User: The target is Cytochrome B: MIKKTLSTLCLSAIITLSSGVVGAADLEQNMKTLGKNYKAFNQANTQQEALTALNNMQVAAVDAKTATPHSLHGLAKTDAKVQGYQAELDKLIAGIQESKTLVQDNKLAEAKVAGKKLAEIKDEGHQLYK

The starting antibody Fv is: VH: EVQLVQSGAEVKKPGASVKVSCKASGYTFNFSVTYWVRQAPGQGLEWIGEIIKVVDKTNFNEKFKSRATLTVDTSTSTAYLELSSLRSEDTAVYYCARGFLYEYWGQGTLVTVSS VL: DIQMTQSPSSLSASVGDRVTITCKASQNIGNRLAWFQQKPGKAPKGLIRSGSTLSSGVPSRFSGSGSGTDFTLTISSLQPEDFATYYCQQSYSYPTTFGQGTKVEIK

Folding the sequences together gives this model.
Amino acid sequence: MIKKTLSTLCLSAIITLSSGVVGAADLEQNMKTLGKNYKAFNQANTQQEALTALNNMQVAAVDAKTATPHSLHGLAKTDAKVQGYQAELDKLIAGIQESKTLVQDNKLAEAKVAGKKLAEIKDEGHQLYK
Amino acid sequence: EVQLVQSGAEVKKPGASVKVSCKASGYTFNFSVTYWVRQAPGQGLEWIGEIIKVVDKTNFNEKFKSRATLTVDTSTSTAYLELSSLRSEDTAVYYCARGFLYEYWGQGTLVTVSS
Amino acid sequence: DIQMTQSPSSLSASVGDRVTITCKASQNIGNRLAWFQQKPGKAPKGLIRSGSTLSSGVPSRFSGSGSGTDFTLTISSLQPEDFATYYCQQSYSYPTTFGQGTKVEIK
């Protein structure tokens, strides 16, 4: 069904019909997925729980790059506001990868400290581009 | 703790190039933003650009885009700014900073451009 | 480009004074404003983020307020270590831009 970001989404996998996605994913749903999994990450007690939450966050952030916030609808891809939205998501993805590396290095507590910045980046982006 | 150590001061003639290094320690380098900011003597701060290595994205102040190159060597945890076609107006202290919130700063590198 | 205009350009104050510095953006930047402190010969240091959020380790005498186009940095009781130059920065759109700076000097 959908290819993209991880290169696609929709459907679980798939894709036909459904996952709405070539293209843009539903930004509101991606933000809910980010928030839910950020909470799960903070509550994780094992490496596997933390990595699962961070992976789900990464998928949602990458999918959000294919979406257009209502406030930016109709703007060209070269518009400075559209580029700012993309840059916020790039920084969020980089922060998620940073936390994943710390978890993989068996540094869960340090990963959670680094992860506080993820919530700040997500909340700032949501307020600016909702 | 993360430390950023920059290369030493440089004196250049107009038309030359300079390459400033910024070596990080104590943290995972590939997953954060590296910013470059300069400050001419007695002046304010000017953003040059940024590189986000994990997504292979570079963003430039248009003023520098044709002359600046930002790179990262992950094996040495070192970021580089190369600025070509130097002019006297490029005389400044060049800073690297890291972290999405500019949490860590290098000590600065004075680049002097004079004939 | 978004211009950031600080006021005043400089001020003299005594230890214990309340100091207020303003920053005006040439267009609405939401809350995408940071404040930095720079002492002579040193790199800048982050103080305030997102208009009002204190950075880690920054004393509570520093506070930020405002949104949209008008922002304020306040030092409630100036200390000897606060004599420095202060810069605002917008991160709403590229290129990221700084104000011209406000130098706070001892009276």

Reply: Every structure and binding outcome discussed here is a computational prediction, not a measurement.

User: Numbering each chain sequentially and leaving target residues unprefixed, the first step changes H:valine 54 to alanine and L:arginine 32 to aspartate. H:Val54 touches Ala94 and Gln97, while L:Arg32 touches Leu128 and forms salt bridges with Glu88 and Glu124. What happens?

Reply: Computed binding goes down sharply, and no reliable pose emerges. Aspartate probably repels the glutamates that arginine attracts, though trimming the valine may also cost something. The start remains the working design.

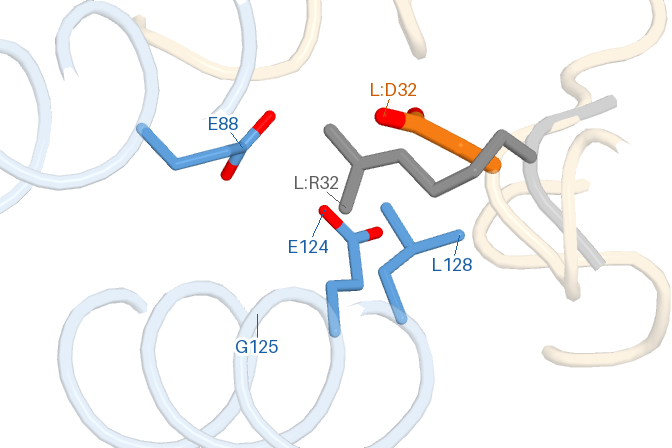
L:arginine 32 to aspartate near Glu88, Glu124 and Leu128, with the old side chain gray, the new one orange and target residues blue. In every panel, a dashed line is a polar contact in that particular model; only those that persist from model to model count as bonds in the text.

User: What about L:glycine 30 to aspartate with L:tyrosine 94 to aspartate? The glycine grazes Leu128, and the tyrosine rests on Ala87.

Reply: The pair sends computed binding far down and is dropped. The pose is uncertain, but losing a ring and adding two negative charges near an acidic surface are plausible causes.

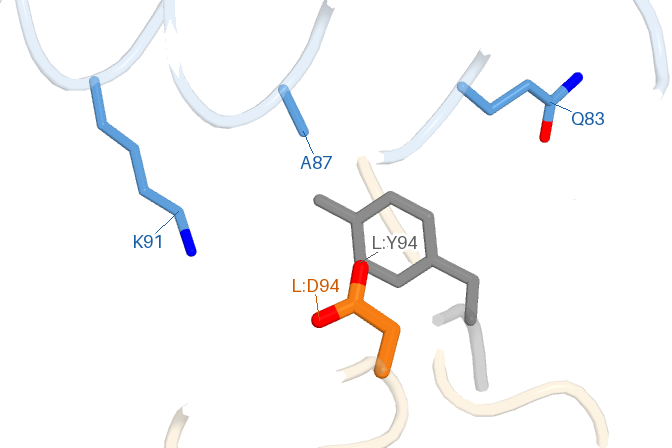
L:tyrosine 94 to aspartate, with Gln83, Ala87 and Lys91.

User: And H:lysine 57 to arginine with L:serine 50 to isoleucine? The lysine pairs with Asp90, and the serine hydrogen-bonds to Glu124.

Reply: Computed binding goes down, so neither stays. There is no dependable pose to inspect. Arginine preserves the charge while isoleucine removes the hydroxyl, making the latter the likelier culprit, but neither is tested alone.

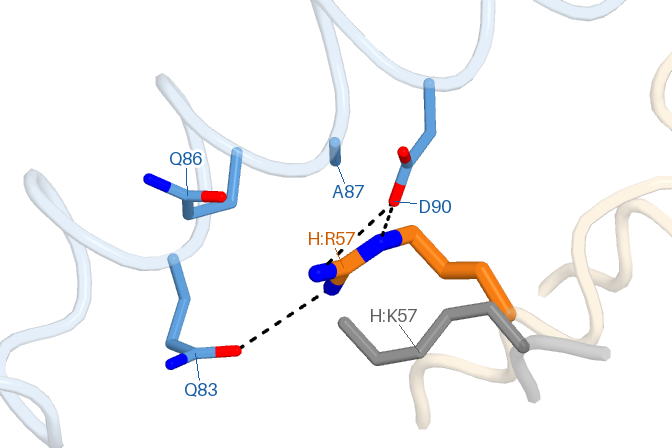
H:lysine 57 to arginine, near Gln86, Ala87 and Asp90.

User: Next come H:glutamate 103 to aspartate and L:tyrosine 92 to leucine. H:Glu103 forms a salt bridge with Lys117, and L:Tyr92 lies against Lys81 and Leu128.

Reply: Computed binding holds about level, and the working design is unchanged. H:Asp103 keeps the bridge, and L:Leu92 keeps Leu128 but loses Lys81, suggesting that the Lys81 contact is dispensable.

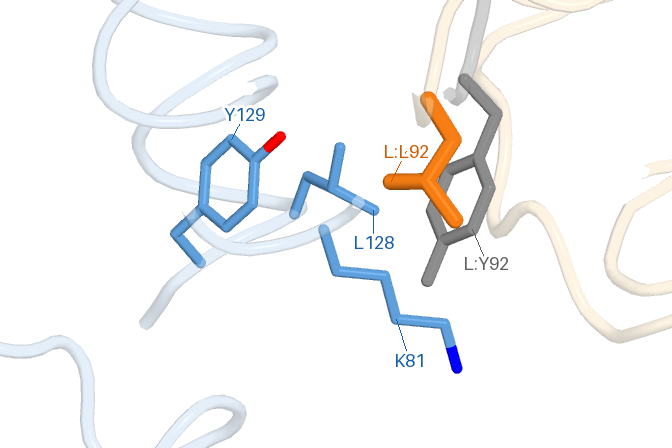
L:tyrosine 92 to leucine, with Lys81, Leu128 and Tyr129.

User: What if that same partner of Lys117 changes alone, H:glutamate 103 to glutamine?

Reply: Computed binding goes down steeply, leaving no trustworthy pose, and the mutation is discarded. Glutamine is similar in size but neutral. Since aspartate is tolerated, charge seems to matter more than length here.

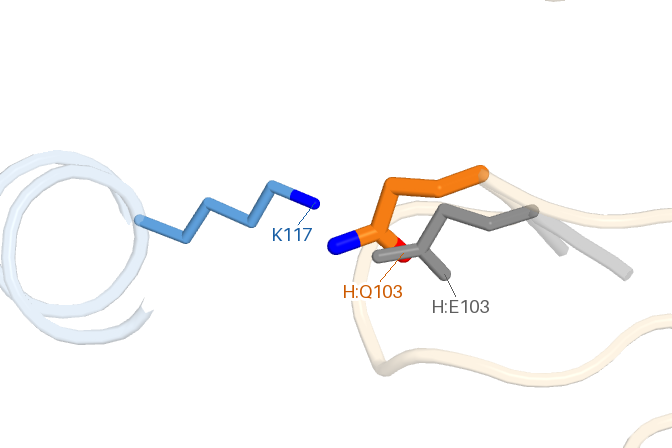
H:glutamate 103 to glutamine, beside Lys117.

User: How does H:phenylalanine 100 to tyrosine fare? This CDR-H3 ring sits against Lys91 and Ile121.

Reply: Computed binding goes up, and H:Tyr100 enters the working design. It keeps both contacts and adds packing and a hydrogen bond with Glu88. That apparently outweighs losing the bridge from H:Glu103 to Lys117 and the contact from L:Tyr92 to Lys81, so the bridge alone may not explain the preference for an acid at H:103.

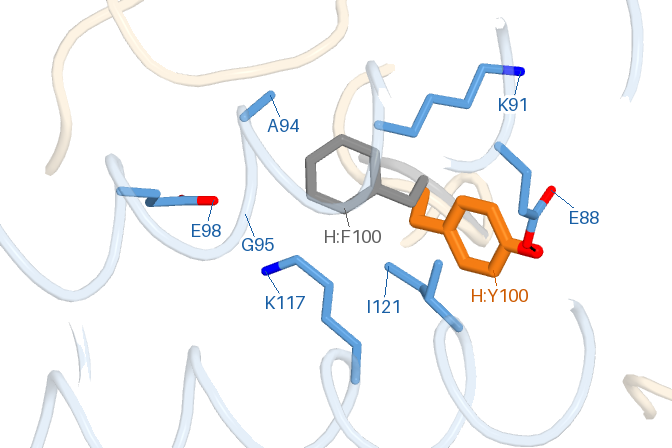
H:phenylalanine 100 to tyrosine, among Glu88, Lys91 and Ile121.

User: And H:phenylalanine 31 to tyrosine? In CDR-H1, it now contacts Gln97, Glu98 and Thr101.

Reply: There is little change in computed binding, so phenylalanine stays. H:Tyr31 only brushes those residues and Ala94, while L:Tyr92 regains Lys81. The hydroxyl seems to find no partner.

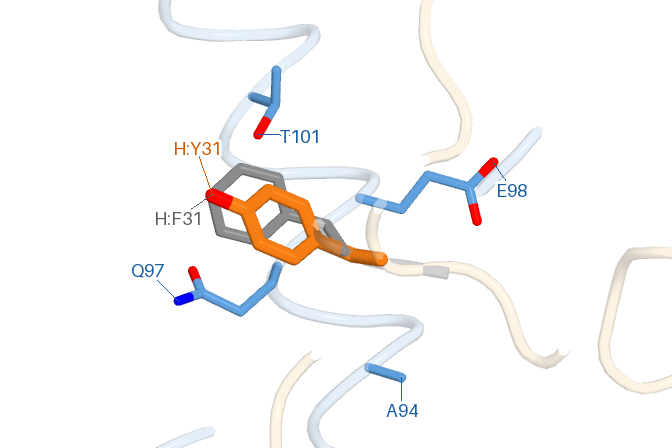
H:phenylalanine 31 to tyrosine, with Ala94, Gln97, Glu98 and Thr101.

User: What about L:threonine 96 to tyrosine? This CDR-L3 threonine makes no consistent target contact.

Reply: Computed binding is about the same, and the mutation is not adopted. The longer side chain hydrogen-bonds to Lys91, and L:Tyr92 again reaches Lys81, but these additions bring no clear benefit.

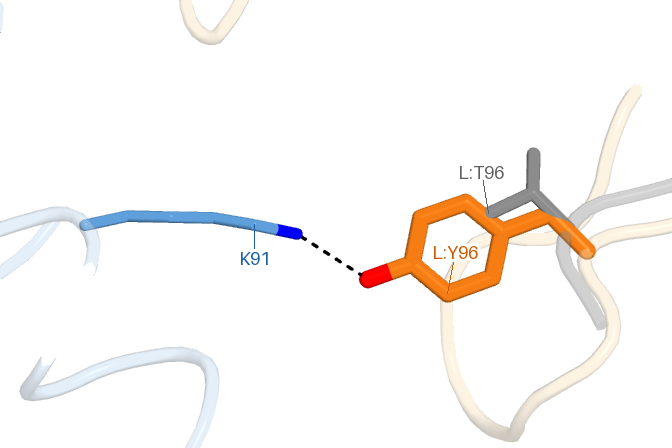
L:threonine 96 to tyrosine, beside Lys91.

User: Back at the ring touching Gln97, Glu98 and Thr101, what does H:phenylalanine 31 to isoleucine do?

Reply: It leaves computed binding essentially unchanged and is set aside. H:Ile31 holds Gln97 and Glu98, while L:Tyr92 picks up Lys81 and L:Tyr94 picks up Gln83. An aromatic ring appears optional at H:31.

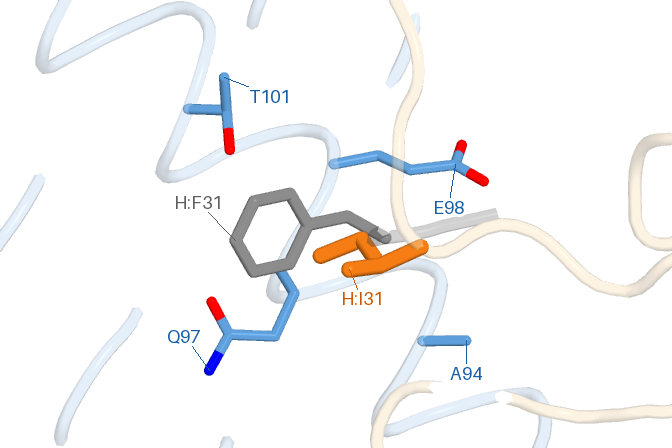
H:phenylalanine 31 to isoleucine, with Gln97, Glu98 and Thr101.

User: The next step combines H:tyrosine 27 to lysine with H:leucine 101 to tyrosine. The old residues only skim Glu98 and Glu120, respectively.

Reply: Computed binding goes up sharply, and both join the working design. H:Lys27 forms a salt bridge with Asp105, while H:Tyr101 lies against Lys117 and hydrogen-bonds to Glu120. H:Thr28 gains Glu98 and Leu102, H:Glu103 recovers its bridge, and H:Phe31 loses Glu98. Both mutations give a target carboxylate a partner, which probably helps, but this step cannot divide the credit.

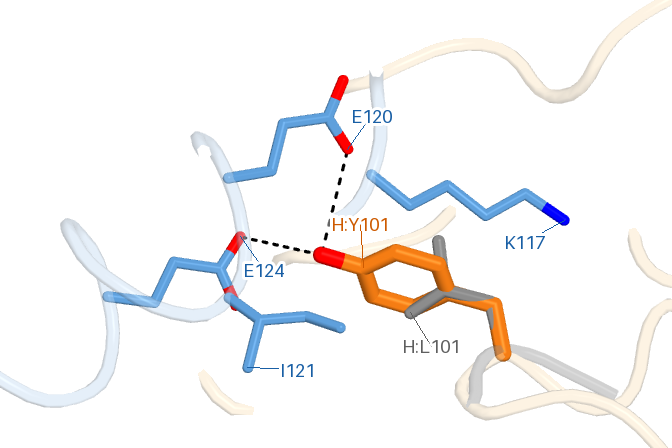
H:leucine 101 to tyrosine, with Lys117, Glu120, Ile121 and Glu124.

User: What about H:tyrosine 100 to phenylalanine with H:tyrosine 101 to leucine? The tyrosines hydrogen-bond to Glu88 and Glu120, and together touch Lys91, Lys117 and Ile121.

Reply: This takes computed binding far down, so both tyrosines stay. H:Phe100 contacts Lys91, Lys117 and Ile121, but H:Leu101 hardly reaches Glu120. Both hydrogen bonds vanish, as does one that L:Tyr94 makes to Lys91 in the working design. Those losses probably explain the fall, which occurs even with H:Lys27 present.

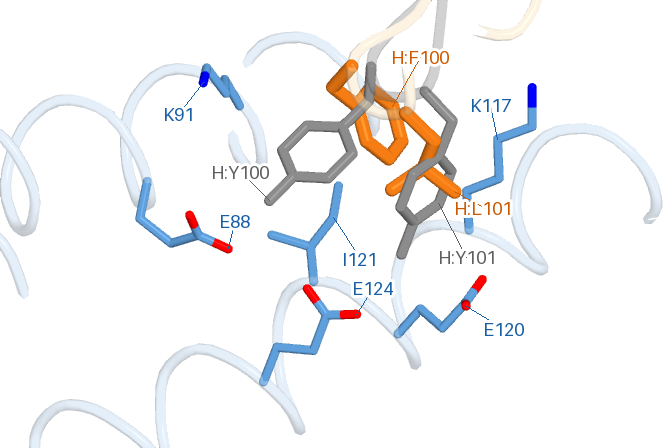
H:tyrosine 100 to phenylalanine and H:tyrosine 101 to leucine, with Glu88, Lys91, Lys117 and Glu120.

User: And H:serine 32 to arginine with H:asparagine 59 to lysine? The serine lightly touches Glu98, and the asparagine grazes Ala87.

Reply: Computed binding hardly moves, and neither is kept. H:Arg32 pairs with Glu98, H:Lys59 hydrogen-bonds to Gln83, and the pose shifts, bringing H:Val55 against Ile93 and Ala94. However, H:Glu50 loses its bridge to Lys91, H:Tyr100 its bond to Glu88, and H:Thr28 its contact with Leu102. Gains and losses appear to cancel.

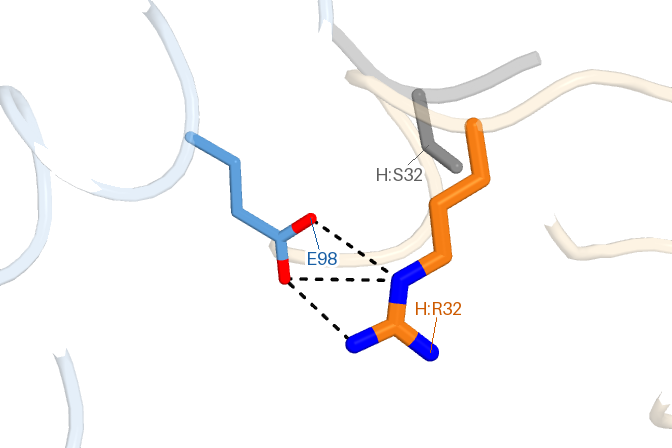
H:serine 32 to arginine, beside Glu98.

User: Now take H:tyrosine 101 to leucine with L:tyrosine 94 to phenylalanine. The first engages Lys117 and Glu120, while the second touches Ala87 and hydrogen-bonds to Lys91.

Reply: Down goes computed binding, and the working design stands. H:Leu101 merely brushes Glu120. L:Phe94 rests on Gln83 and Ala87 but cannot hydrogen-bond to Lys91. Either missing hydroxyl, or the lost Lys117 packing, could be responsible.

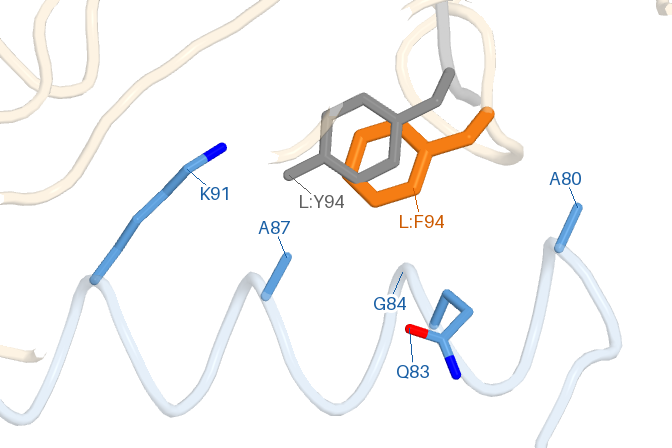
L:tyrosine 94 to phenylalanine, with Gln83, Ala87 and Lys91.

User: What follows from H:lysine 27 to tyrosine with H:valine 33 to isoleucine? The lysine pairs with Asp105, and the valine touches Lys91.

Reply: Computed binding goes down, and both are rejected. H:Tyr27 trades the salt bridge for contact with Leu102, and H:Thr28 loses Glu98 and Leu102. H:Ile33 still touches Lys91, so losing the lysine is the likelier cause, though isoleucine's extra bulk could contribute.

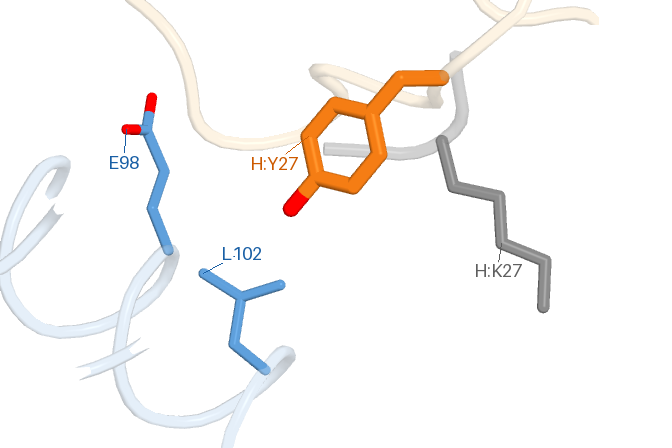
H:lysine 27 to tyrosine near Glu98 and Leu102, with the old binder laid onto the new pose.

User: What about H:phenylalanine 31 to tyrosine together with L:threonine 96 to tyrosine? The phenylalanine now rests on Gln97, and the threonine has no lasting target contact.

Reply: Computed binding goes up, and both are kept. H:Tyr31 stays on Gln97 and L:Tyr96 hydrogen-bonds to Lys91, although H:Glu103 comes near the like-charged Glu98. The new bond may help, but each mutation alone is neutral in the earlier working design, and the contacts do not explain the difference.

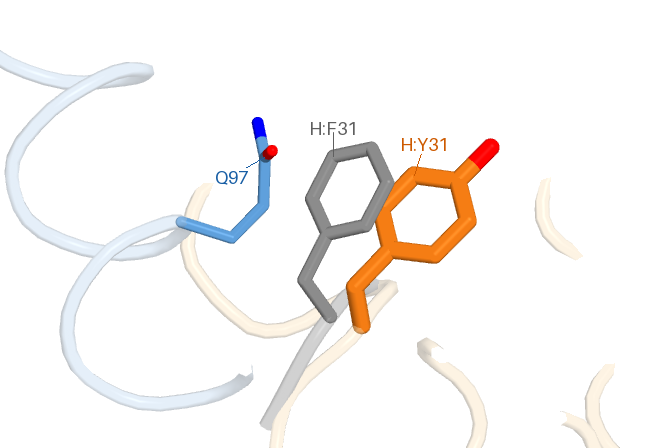
H:phenylalanine 31 to tyrosine near Gln97, with the old binder laid onto the new pose.

User: Which design comes out best?

Reply: The one carrying H:Lys27, H:Tyr31, H:Tyr100, H:Tyr101 and L:Tyr96. Its computed binding is far above the start's, and its interface is confidently predicted.

Its sequence is: VH: EVQLVQSGAEVKKPGASVKVSCKASGKTFNYSVTYWVRQAPGQGLEWIGEIIKVVDKTNFNEKFKSRATLTVDTSTSTAYLELSSLRSEDTAVYYCARGYYYEYWGQGTLVTVSS VL: DIQMTQSPSSLSASVGDRVTITCKASQNIGNRLAWFQQKPGKAPKGLIRSGSTLSSGVPSRFSGSGSGTDFTLTISSLQPEDFATYYCQQSYSYPYTFGQGTKVEIK

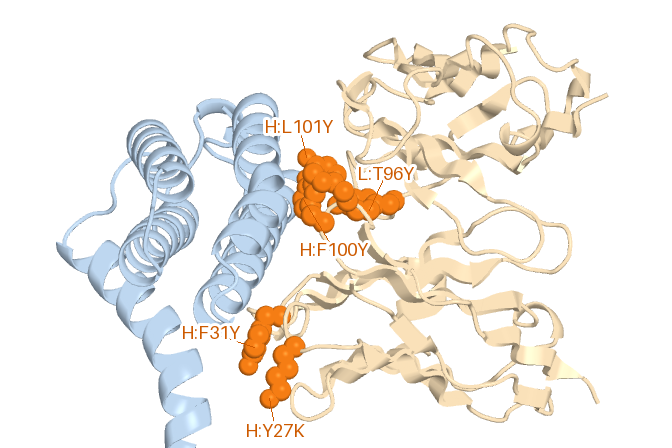
The whole final complex, with the target pale blue, the binder pale orange and side chains that differ from the start as orange spheres.

User: What does this target want from a binder?

Reply: The predictions favor tyrosines that both pack against its helices and hydrogen-bond to charged side chains. H:Tyr100, the only gain isolated by a single mutation, bonds to Glu88. H:Tyr101 covers Lys117 and Ile121, bonding in the final model to Glu124 rather than Glu120. L:Tyr94 and L:Tyr96 both bond to Lys91.

They also favor complementary charges: positive at L:32 for Glu88 and Glu124, L:49 for Glu120 and H:57 for Asp90, and negative at H:50 for Lys91 and H:103 for Lys117. Lysine seems useful at H:27, although its Asp105 bridge is absent from the final model. H:31 and L:92 tolerate aromatic or aliphatic side chains.

The changes to avoid, on these predictions, are adding acids to the light-chain contact loops, neutralizing H:103, stripping hydrogen-bonding hydroxyls, and gaining new contacts at the expense of existing ones.